# Editing a helical minibinder against AlgA

The binder covered a patch of β-sheet on the bacterial alginate biosynthesis protein AlgA. The strands presented valines, an isoleucine and a tryptophan, flanked by histidines, charged side chains and polar loops. Two helices of the 91-residue minibinder lay across this surface.

Target sequence: MDQNIEHKIYTRPWGTYQTLKISKTCQVKWIEVNPQSKLSLQKHKKRSEHWVIVKGHPLIIVDKMKKKFSENEHVFIPKEGVHRIENDTDQKVIIVEVQIGSYLGEDDIIRLEDVYGRS

Starting binder: GSSSEFAEVVKRILRAVIHTLRREFKKNGMSAEEARRLVLDIAEAIVEFFADRFGDDGDEESEEAEEDYEEFITALAALVAYNDSFFKKNN

Here is the predicted structure of the unmutated complex.
Amino acid sequence: MDQNIEHKIYTRPWGTYQTLKISKTCQVKWIEVNPQSKLSLQKHKKRSEHWVIVKGHPLIIVDKMKKKFSENEHVFIPKEGVHRIENDTDQKVIIVEVQIGSYLGEDDIIRLEDVYGRS
Amino acid sequence: GSSSEFAEVVKRILRAVIHTLRREFKKNGMSAEEARRLVLDIAEAIVEFFADRFGDDGDEESEEAEEDYEEFITALAALVAYNDSFFKKNN
């Protein structure tokens, strides 16, 4: 199951993502979130993430923090941080995401609330 | 997006990454030199993507487009110098 190929656009129910750069310790992604959409609530053990809002006004959860963010604001997600991005607006949300860690594999993701799977 | 909005996104993410790595690069198994280089790699990836996707405003080249590019390059050089000062001082 081949994911995170550089410059390939991956489509999900909530929007799209594209890896801009990947190495052993870093991955940079461009992420677009459709209007009225949200990603699953999740955490990961071996990486931290930095988000900067390129466009739009997402609602973001990181652990106990839950607030709306504006363009050019930064969000830090520590290792083990429970997080989600939601777009409850009528405009697309775009962020740049930088993952930093010793292991960036998809099997490090723990979903705590599966919005698009089951329940 | 204008070139100034592009520059602000790059500055914002790089400053945030520099701040975090300054405090935590050892916990991520990195030397100071590796952390410094990671910042540069991130900058390159973001700049290349923005140049490809949003940098098409100057179909007919103008002095304003060249000045915008020069301002961006100057800002990026300042960020690189800022990054260098943090990590070259940390042994």

All structures and outcomes here came from computational prediction, not from an assay. Each candidate was compared with its parent, the best design up to that point. Edited residues always belong to the binder.

## Glu8→Gln + Ala16→Val + Leu38→Glu

This candidate outperformed the starting design in silico and became the parent. On helix 1, Val16 kept alanine's contact with target His74 and also reached His50. On helix 2, Leu38 had packed against target Cys26, whereas Glu38 hydrogen-bonded to Ser23, a plausible fit for a polar loop. Position 8 only grazed target Asn72 either way. The gain could not be assigned to one edit.

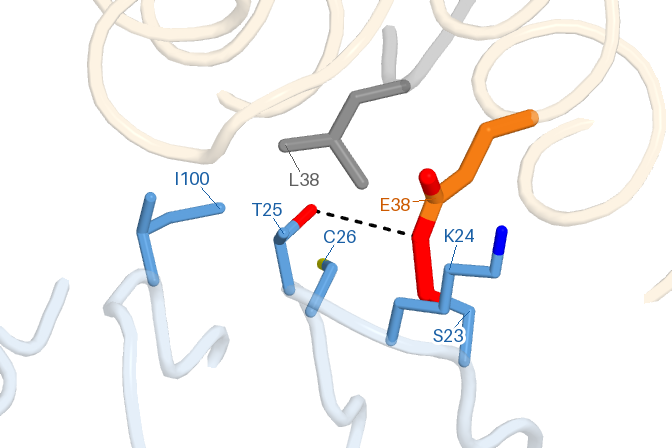
Leu38→Glu beside target Ser23, Thr25 and Cys26, with the old side chain gray, the new one orange and target residues blue. The close-ups each come from a single predicted structure, whose polar contacts are dashed; some don't hold up in repeat predictions, and the text doesn't count them.

## Ile13→Ser + Glu24→Leu + Arg53→Glu

Predicted affinity decreased sharply, and the candidate could not be placed reliably on the target. In the parent, Ile13 rested on target Val52 and Val96, Glu24 brushed Ile100, and Arg53 lay against Trp30 while forming a salt bridge with Glu32. Serine probably left the valines poorly covered, and Glu53 may have repelled target Glu32.

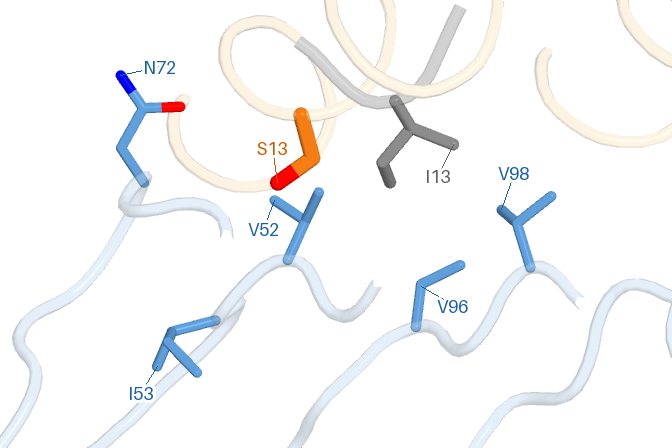
Ile13→Ser laid onto the parent's pose, near target Val52, Val96 and Val98.

## Glu38→Asn + Ile42→Thr

This pair was predicted to be strongly deleterious. The shorter Asn38 lost the hydrogen bond to target Ser23 and found no stable partner. Ile42 had packed against target Cys26, but the smaller, polar Thr42 only skimmed Lys21 and Val28. Together they apparently loosened helix 2's hold on this edge of the site.

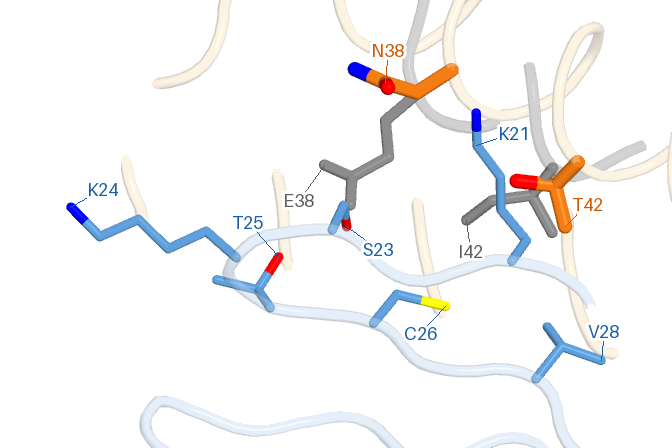
Glu38→Asn and Ile42→Thr near target Lys21, Ser23, Cys26 and Val28.

## Val17→Ile + Asp41→Val + Phe49→Tyr

The candidate underperformed badly in silico, with no dependable binding pose. In the parent, Val17 touched target Val98, Asp41 grazed Lys21, and Phe49 sat against Gln18, Leu20 and Trp30. An extra methyl at 17 or hydroxyl at 49 might have crowded these contacts, but the cause remained unresolved.

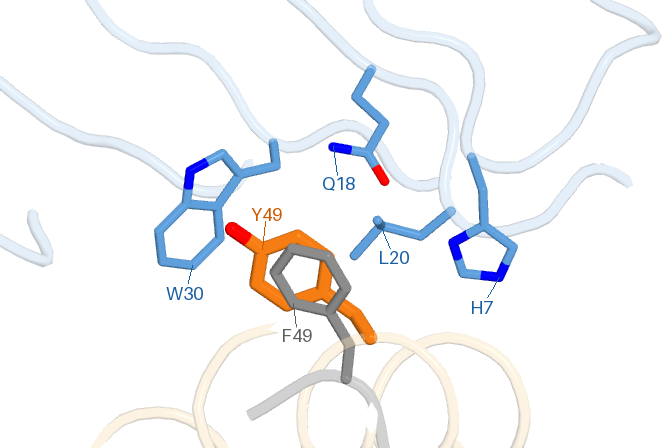
Phe49→Tyr beside target Gln18, Leu20 and Trp30.

## Ile13→Leu + Val16→Tyr + Asp41→Glu

A large decrease in predicted affinity followed. Leu13 and Glu41 kept their predecessors' partners, but Tyr16 exchanged target His50 for Val52 while retaining His74. Nearby, binder Arg12 lost its packing on Val52, and binder Thr20 lost its hydrogen bond to His50. The bulky ring may have displaced helix 1.

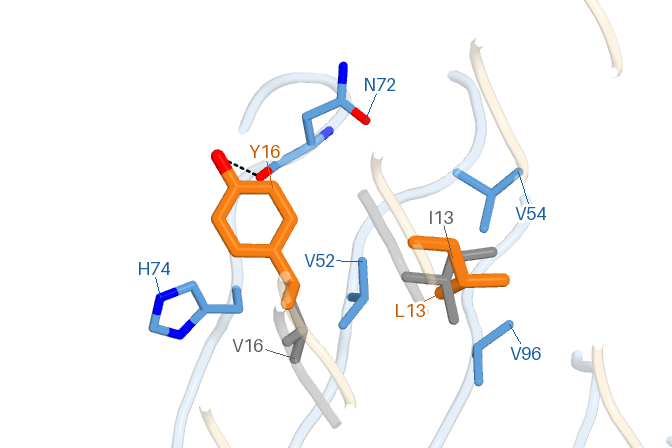
Ile13→Leu and Val16→Tyr near target Val52, His74 and Val96, with the parent laid onto the new pose.

## Thr20→Ala + Asn28→Glu

These helix 1 edits were predicted to be beneficial, and both were carried forward. Ala20 still touched target His50, although it gave up threonine's hydrogen bond there and its contact with Ile100. Glu28 kept asparagine's hydrogen bond to the backbone of target Ser102, traded Thr25 for Gly101, and formed a salt bridge with Lys79. Binder Glu24 also gained a hydrogen bond to target Ser48. A smaller residue at 20 may have let the helix settle, though neither edit was tried alone.

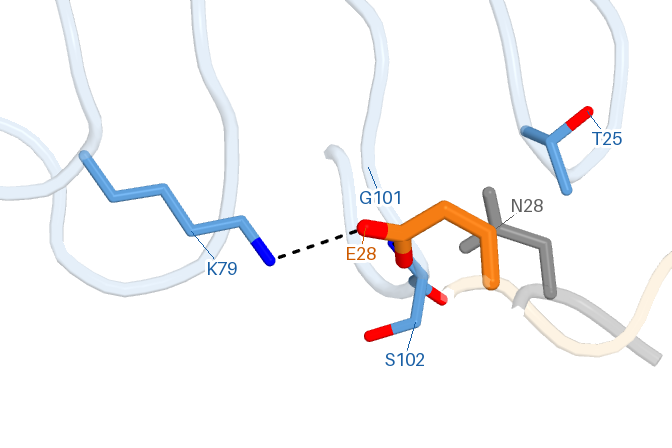
Asn28→Glu among target Thr25, Lys79, Gly101 and Ser102.

## Ile42→Val + Phe50→Met + Gly55→Lys

Predicted affinity decreased. Ile42 had covered target Cys26 and Val28, while the shorter valine touched only Lys21, suggesting lost hydrophobic packing. Met50 kept the contact with target Trp30, and loop position 55 had no lasting partner before or after. Binder Glu28 also lost its salt bridge and backbone hydrogen bond.

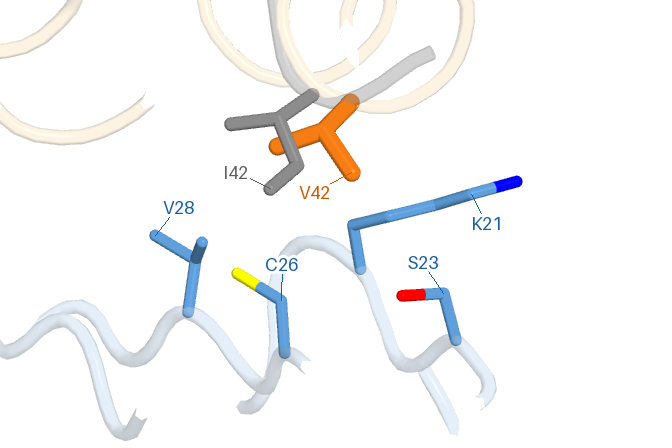
Ile42→Val near target Lys21, Cys26 and Val28.

## Arg53→Tyr + Phe54→Tyr

The pair was predicted to be neutral, so the parent stayed. Tyr53 still lay against target Trp30 but could not form arginine's salt bridge with Glu32, and Tyr54 lost phenylalanine's contact with Trp30. Neither lost interaction appeared essential.

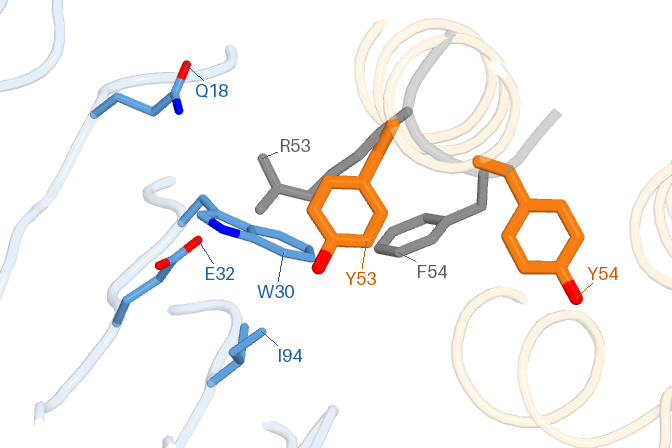
Arg53→Tyr and Phe54→Tyr beside target Trp30 and Glu32.

## Val9→Ile + Val16→Phe

In silico, this candidate underperformed by a wide margin. Ile9 touched target Val54 just as valine had. Phe16 repeated the tyrosine pattern: it left target His50 for Val52, and binder Arg12 lost its packing there. Since phenylalanine has no hydroxyl, ring size seemed the likelier problem at 16.

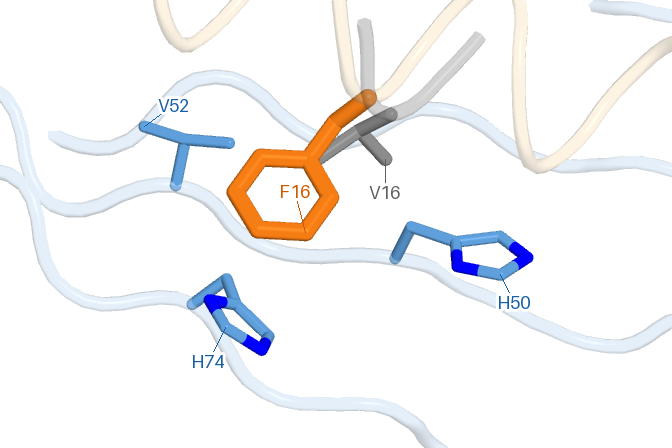
Val16→Phe beside target His50, Val52 and His74.

## Glu24→Gln + Phe25→Ser

Predicted affinity increased, making this the new parent. Glu24 had hydrogen-bonded to target Ser48 and touched Ile100; Gln24 instead nestled among Thr25, Ile100 and Gly101. An uncharged amide is easier to bury than a carboxylate, which may have helped. Position 25 had no persistent target contact, so any effect there was probably indirect. Binder Glu28 lost its salt bridge to target Lys79, which was evidently dispensable.

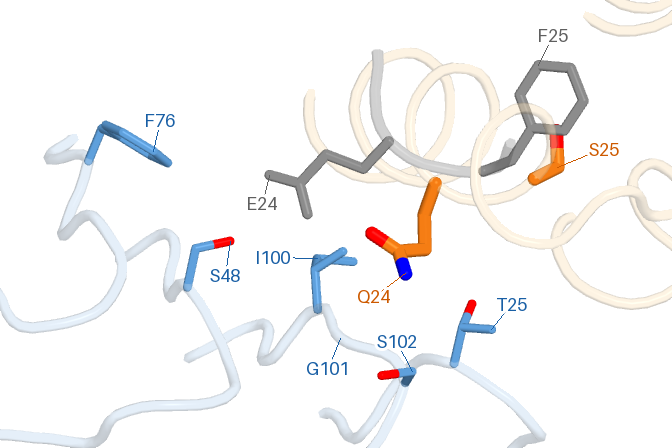
Glu24→Gln and Phe25→Ser near target Thr25, Ser48, Ile100 and Gly101.

## Val9→Ile + Arg12→Leu + Arg53→Tyr

The candidate performed on par with its parent in silico and was not kept. Ile9 retained target Val54 and Asn72. Leu12 gave up arginine's hydrogen bond to the Asn72 backbone but packed against Val52, Asn72 and Glu73, perhaps compensating. Tyr53 again kept target Trp30 without the salt bridge.

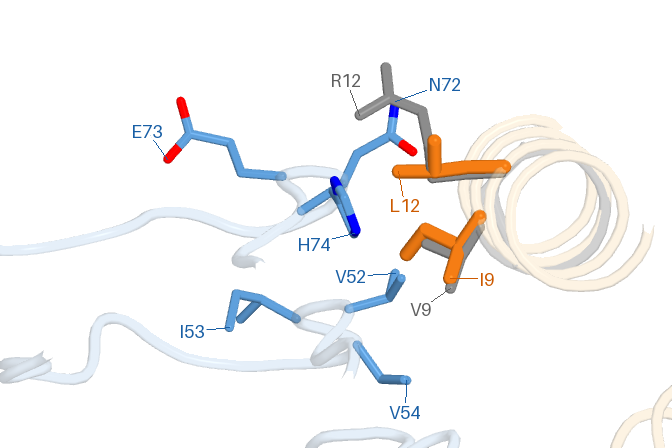
Val9→Ile and Arg12→Leu near target Val52, Val54, Asn72 and Glu73.

## Gln24→His + Phe50→Val

These edits were predicted to be deleterious. His24 preserved glutamine's partners. Phe50, however, had by now come to span target Trp30, Val54 and Val96, and Val50 held none of them. Losing that hydrophobic cover was the more likely cause.

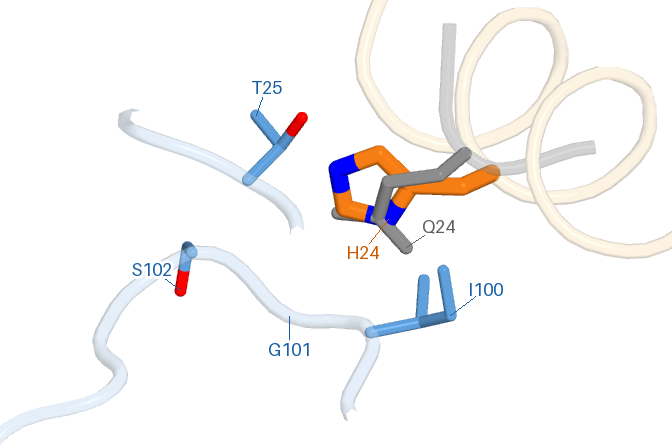
Gln24→His beside target Thr25, Ile100 and Gly101.

## Val9→Ile + Ile13→Val + Phe50→Met

The candidate underperformed in silico. Positions 9 and 13 kept their partners, but Met50 reached only target Trp30, and binder Ile42 slipped off target Ser23 and Val28. A flexible methionine seemed a poor substitute for the broad, flat ring.

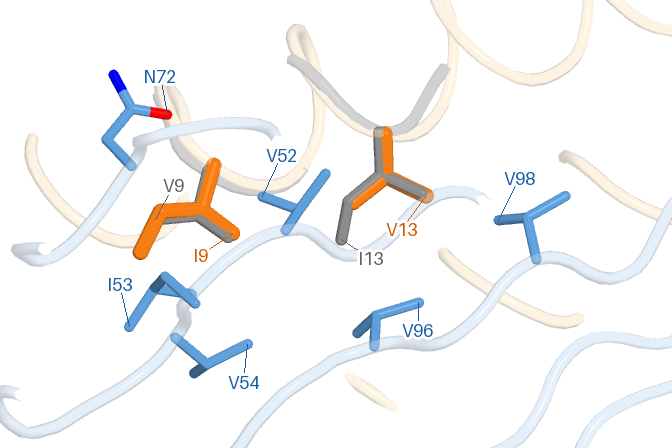
Val9→Ile and Ile13→Val near target Val52, Val54 and Val96.

## Ile13→Val + Leu21→Met

Predicted affinity was essentially unchanged, and the parent stood. Val13 still covered target Val52 and Val96, while Met21 kept Cys26 but lost Ile100. With both Val13 and Ile9 now seen in neutral candidates, Met50 looked the likelier source of the preceding decrease.

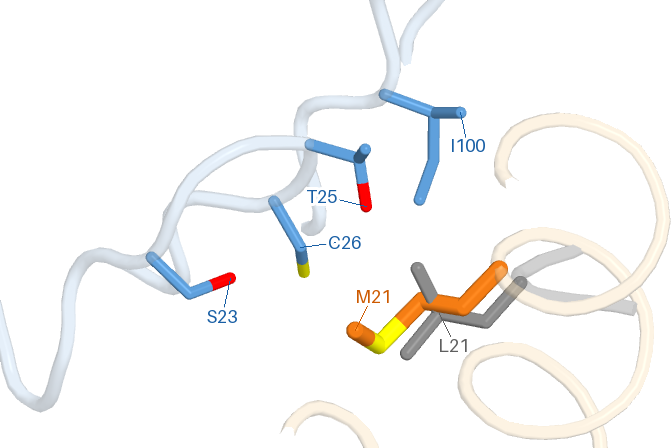
Leu21→Met near target Cys26 and Ile100.

## Leu21→Met + Arg53→Tyr

This combination was predicted to be neutral and was set aside. Met21 again touched only target Cys26. Tyr53 packed against target Trp30 and Ile94 and replaced the Glu32 salt bridge with a hydrogen bond, suggesting that a positive charge was optional here.

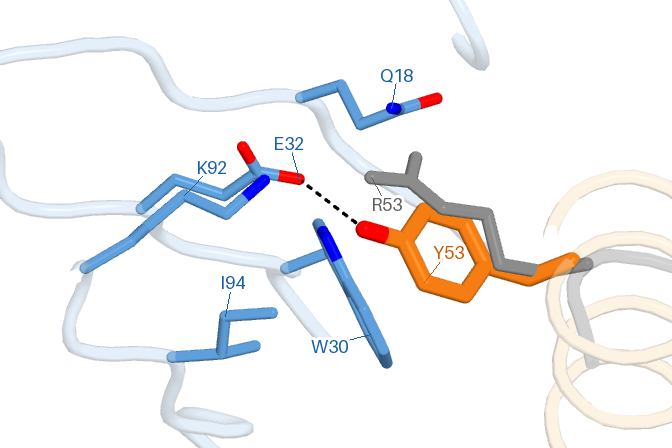
Arg53→Tyr among target Trp30, Glu32 and Ile94.

## Val9→Ile + Arg12→Leu + Phe72→Ala

No clear change in predicted affinity emerged, so the parent remained. Ile9 kept its partners, and Leu12 again traded a hydrogen bond for wider packing, now including target His74. Binder position 72, on helix 3, had no stable target contact with either side chain.

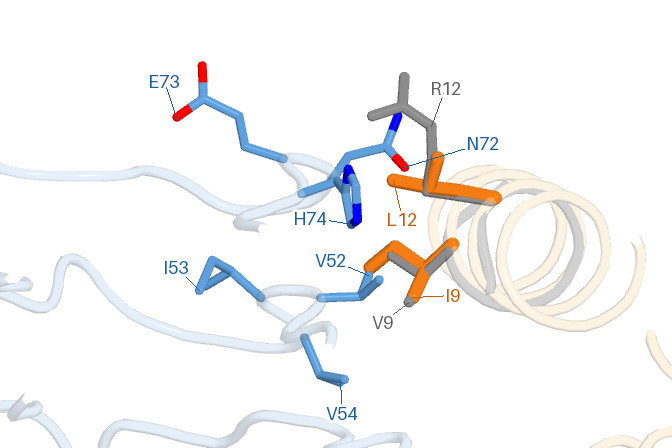
Val9→Ile and Arg12→Leu beside target Val52, Val54, Asn72 and His74.

## Val9→Ile + Arg12→Leu + Asp41→Glu

The candidate roughly matched its parent in silico and was not adopted. Ile9 and Leu12 behaved as before. Asp41 had only grazed target Lys21, whereas the longer Glu41 packed against it and formed a salt bridge. That brought no evident benefit, perhaps because ion pairs at an interface edge compete with water.

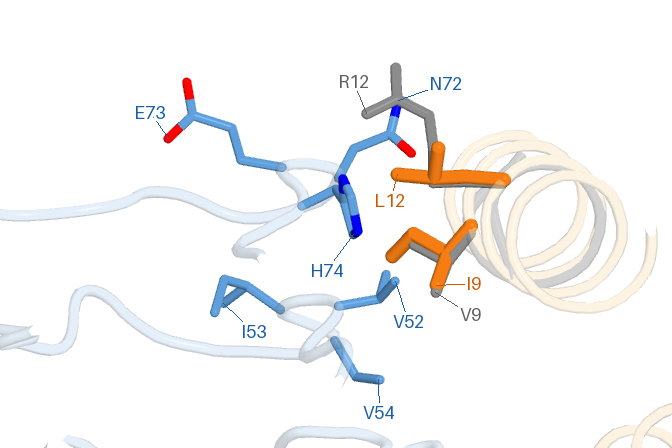
Val9→Ile and Arg12→Leu near target Val54, Asn72, Glu73 and His74.

## Ile42→Arg + Ile46→Phe + Phe50→Trp

These edits were predicted to be severely deleterious, leaving no credible pose. In the parent, Ile42 fitted among target Lys21, Ser23, Cys26 and Val28, Ile46 touched Val28, and Phe50 covered Trp30 and the neighboring valines. Enlarging all three probably overfilled the interface, and Arg42 would also have brought positive charge near target Lys21.

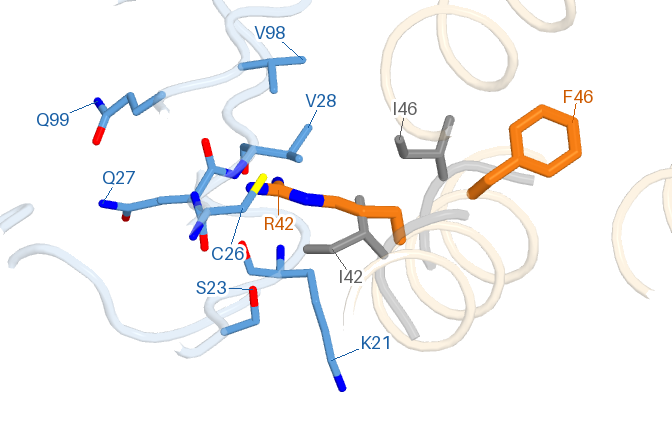
Ile42→Arg and Ile46→Phe laid onto the parent's pose, near target Lys21, Cys26 and Val28.

## The final design

The best design carried Glu8→Gln + Ala16→Val + Thr20→Ala + Glu24→Gln + Phe25→Ser + Asn28→Glu + Leu38→Glu. It far outperformed the start in silico, with a confidently predicted interface.

Final binder: GSSSEFAQVVKRILRVVIHALRRQSKKEGMSAEEARREVLDIAEAIVEFFADRFGDDGDEESEEAEEDYEEFITALAALVAYNDSFFKKNN

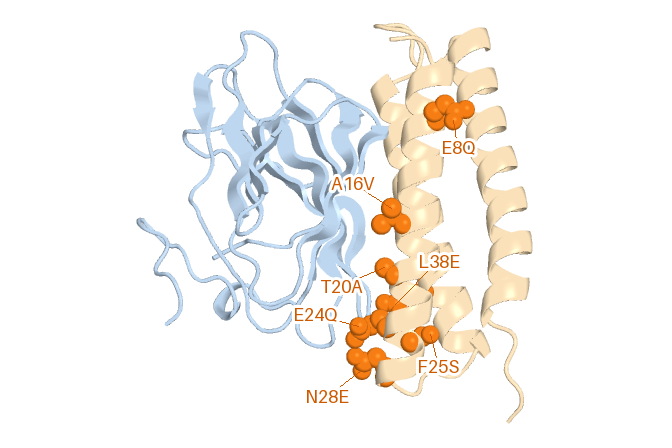
The final complex, with the target pale blue, the binder pale orange and side chains that differ from the start as orange spheres.

## What this target wants from a binder

Most edits came in groups, so preferences at single positions remain inferences. Over the sheet, the predictions favored closely fitted hydrophobic side chains. Helix 1 supplied isoleucine or valine at 13 for target Val52 and Val96, Val16 for His50 and His74, Val17 for Val98, and a small Ala20 beside Ile100. Helix 2 supplied Ile42 and Ile46 around target Val28, and Phe49 and Phe50 around Trp30.

At the loops, the predictions favored polar residues: binder Glu38 hydrogen-bonding along target Ser23 to Cys26, and binder Gln24 and Glu28 beside target Thr25, Gly101 and Ser102. Binder positions 9, 12, 21 and 53 tolerated some change, and salt bridges appeared optional.

The predictions disfavored candidates with aromatic rings at 16, serine at 13, glutamate at 53, smaller residues at 42 or 50, or added bulk across 42, 46 and 50.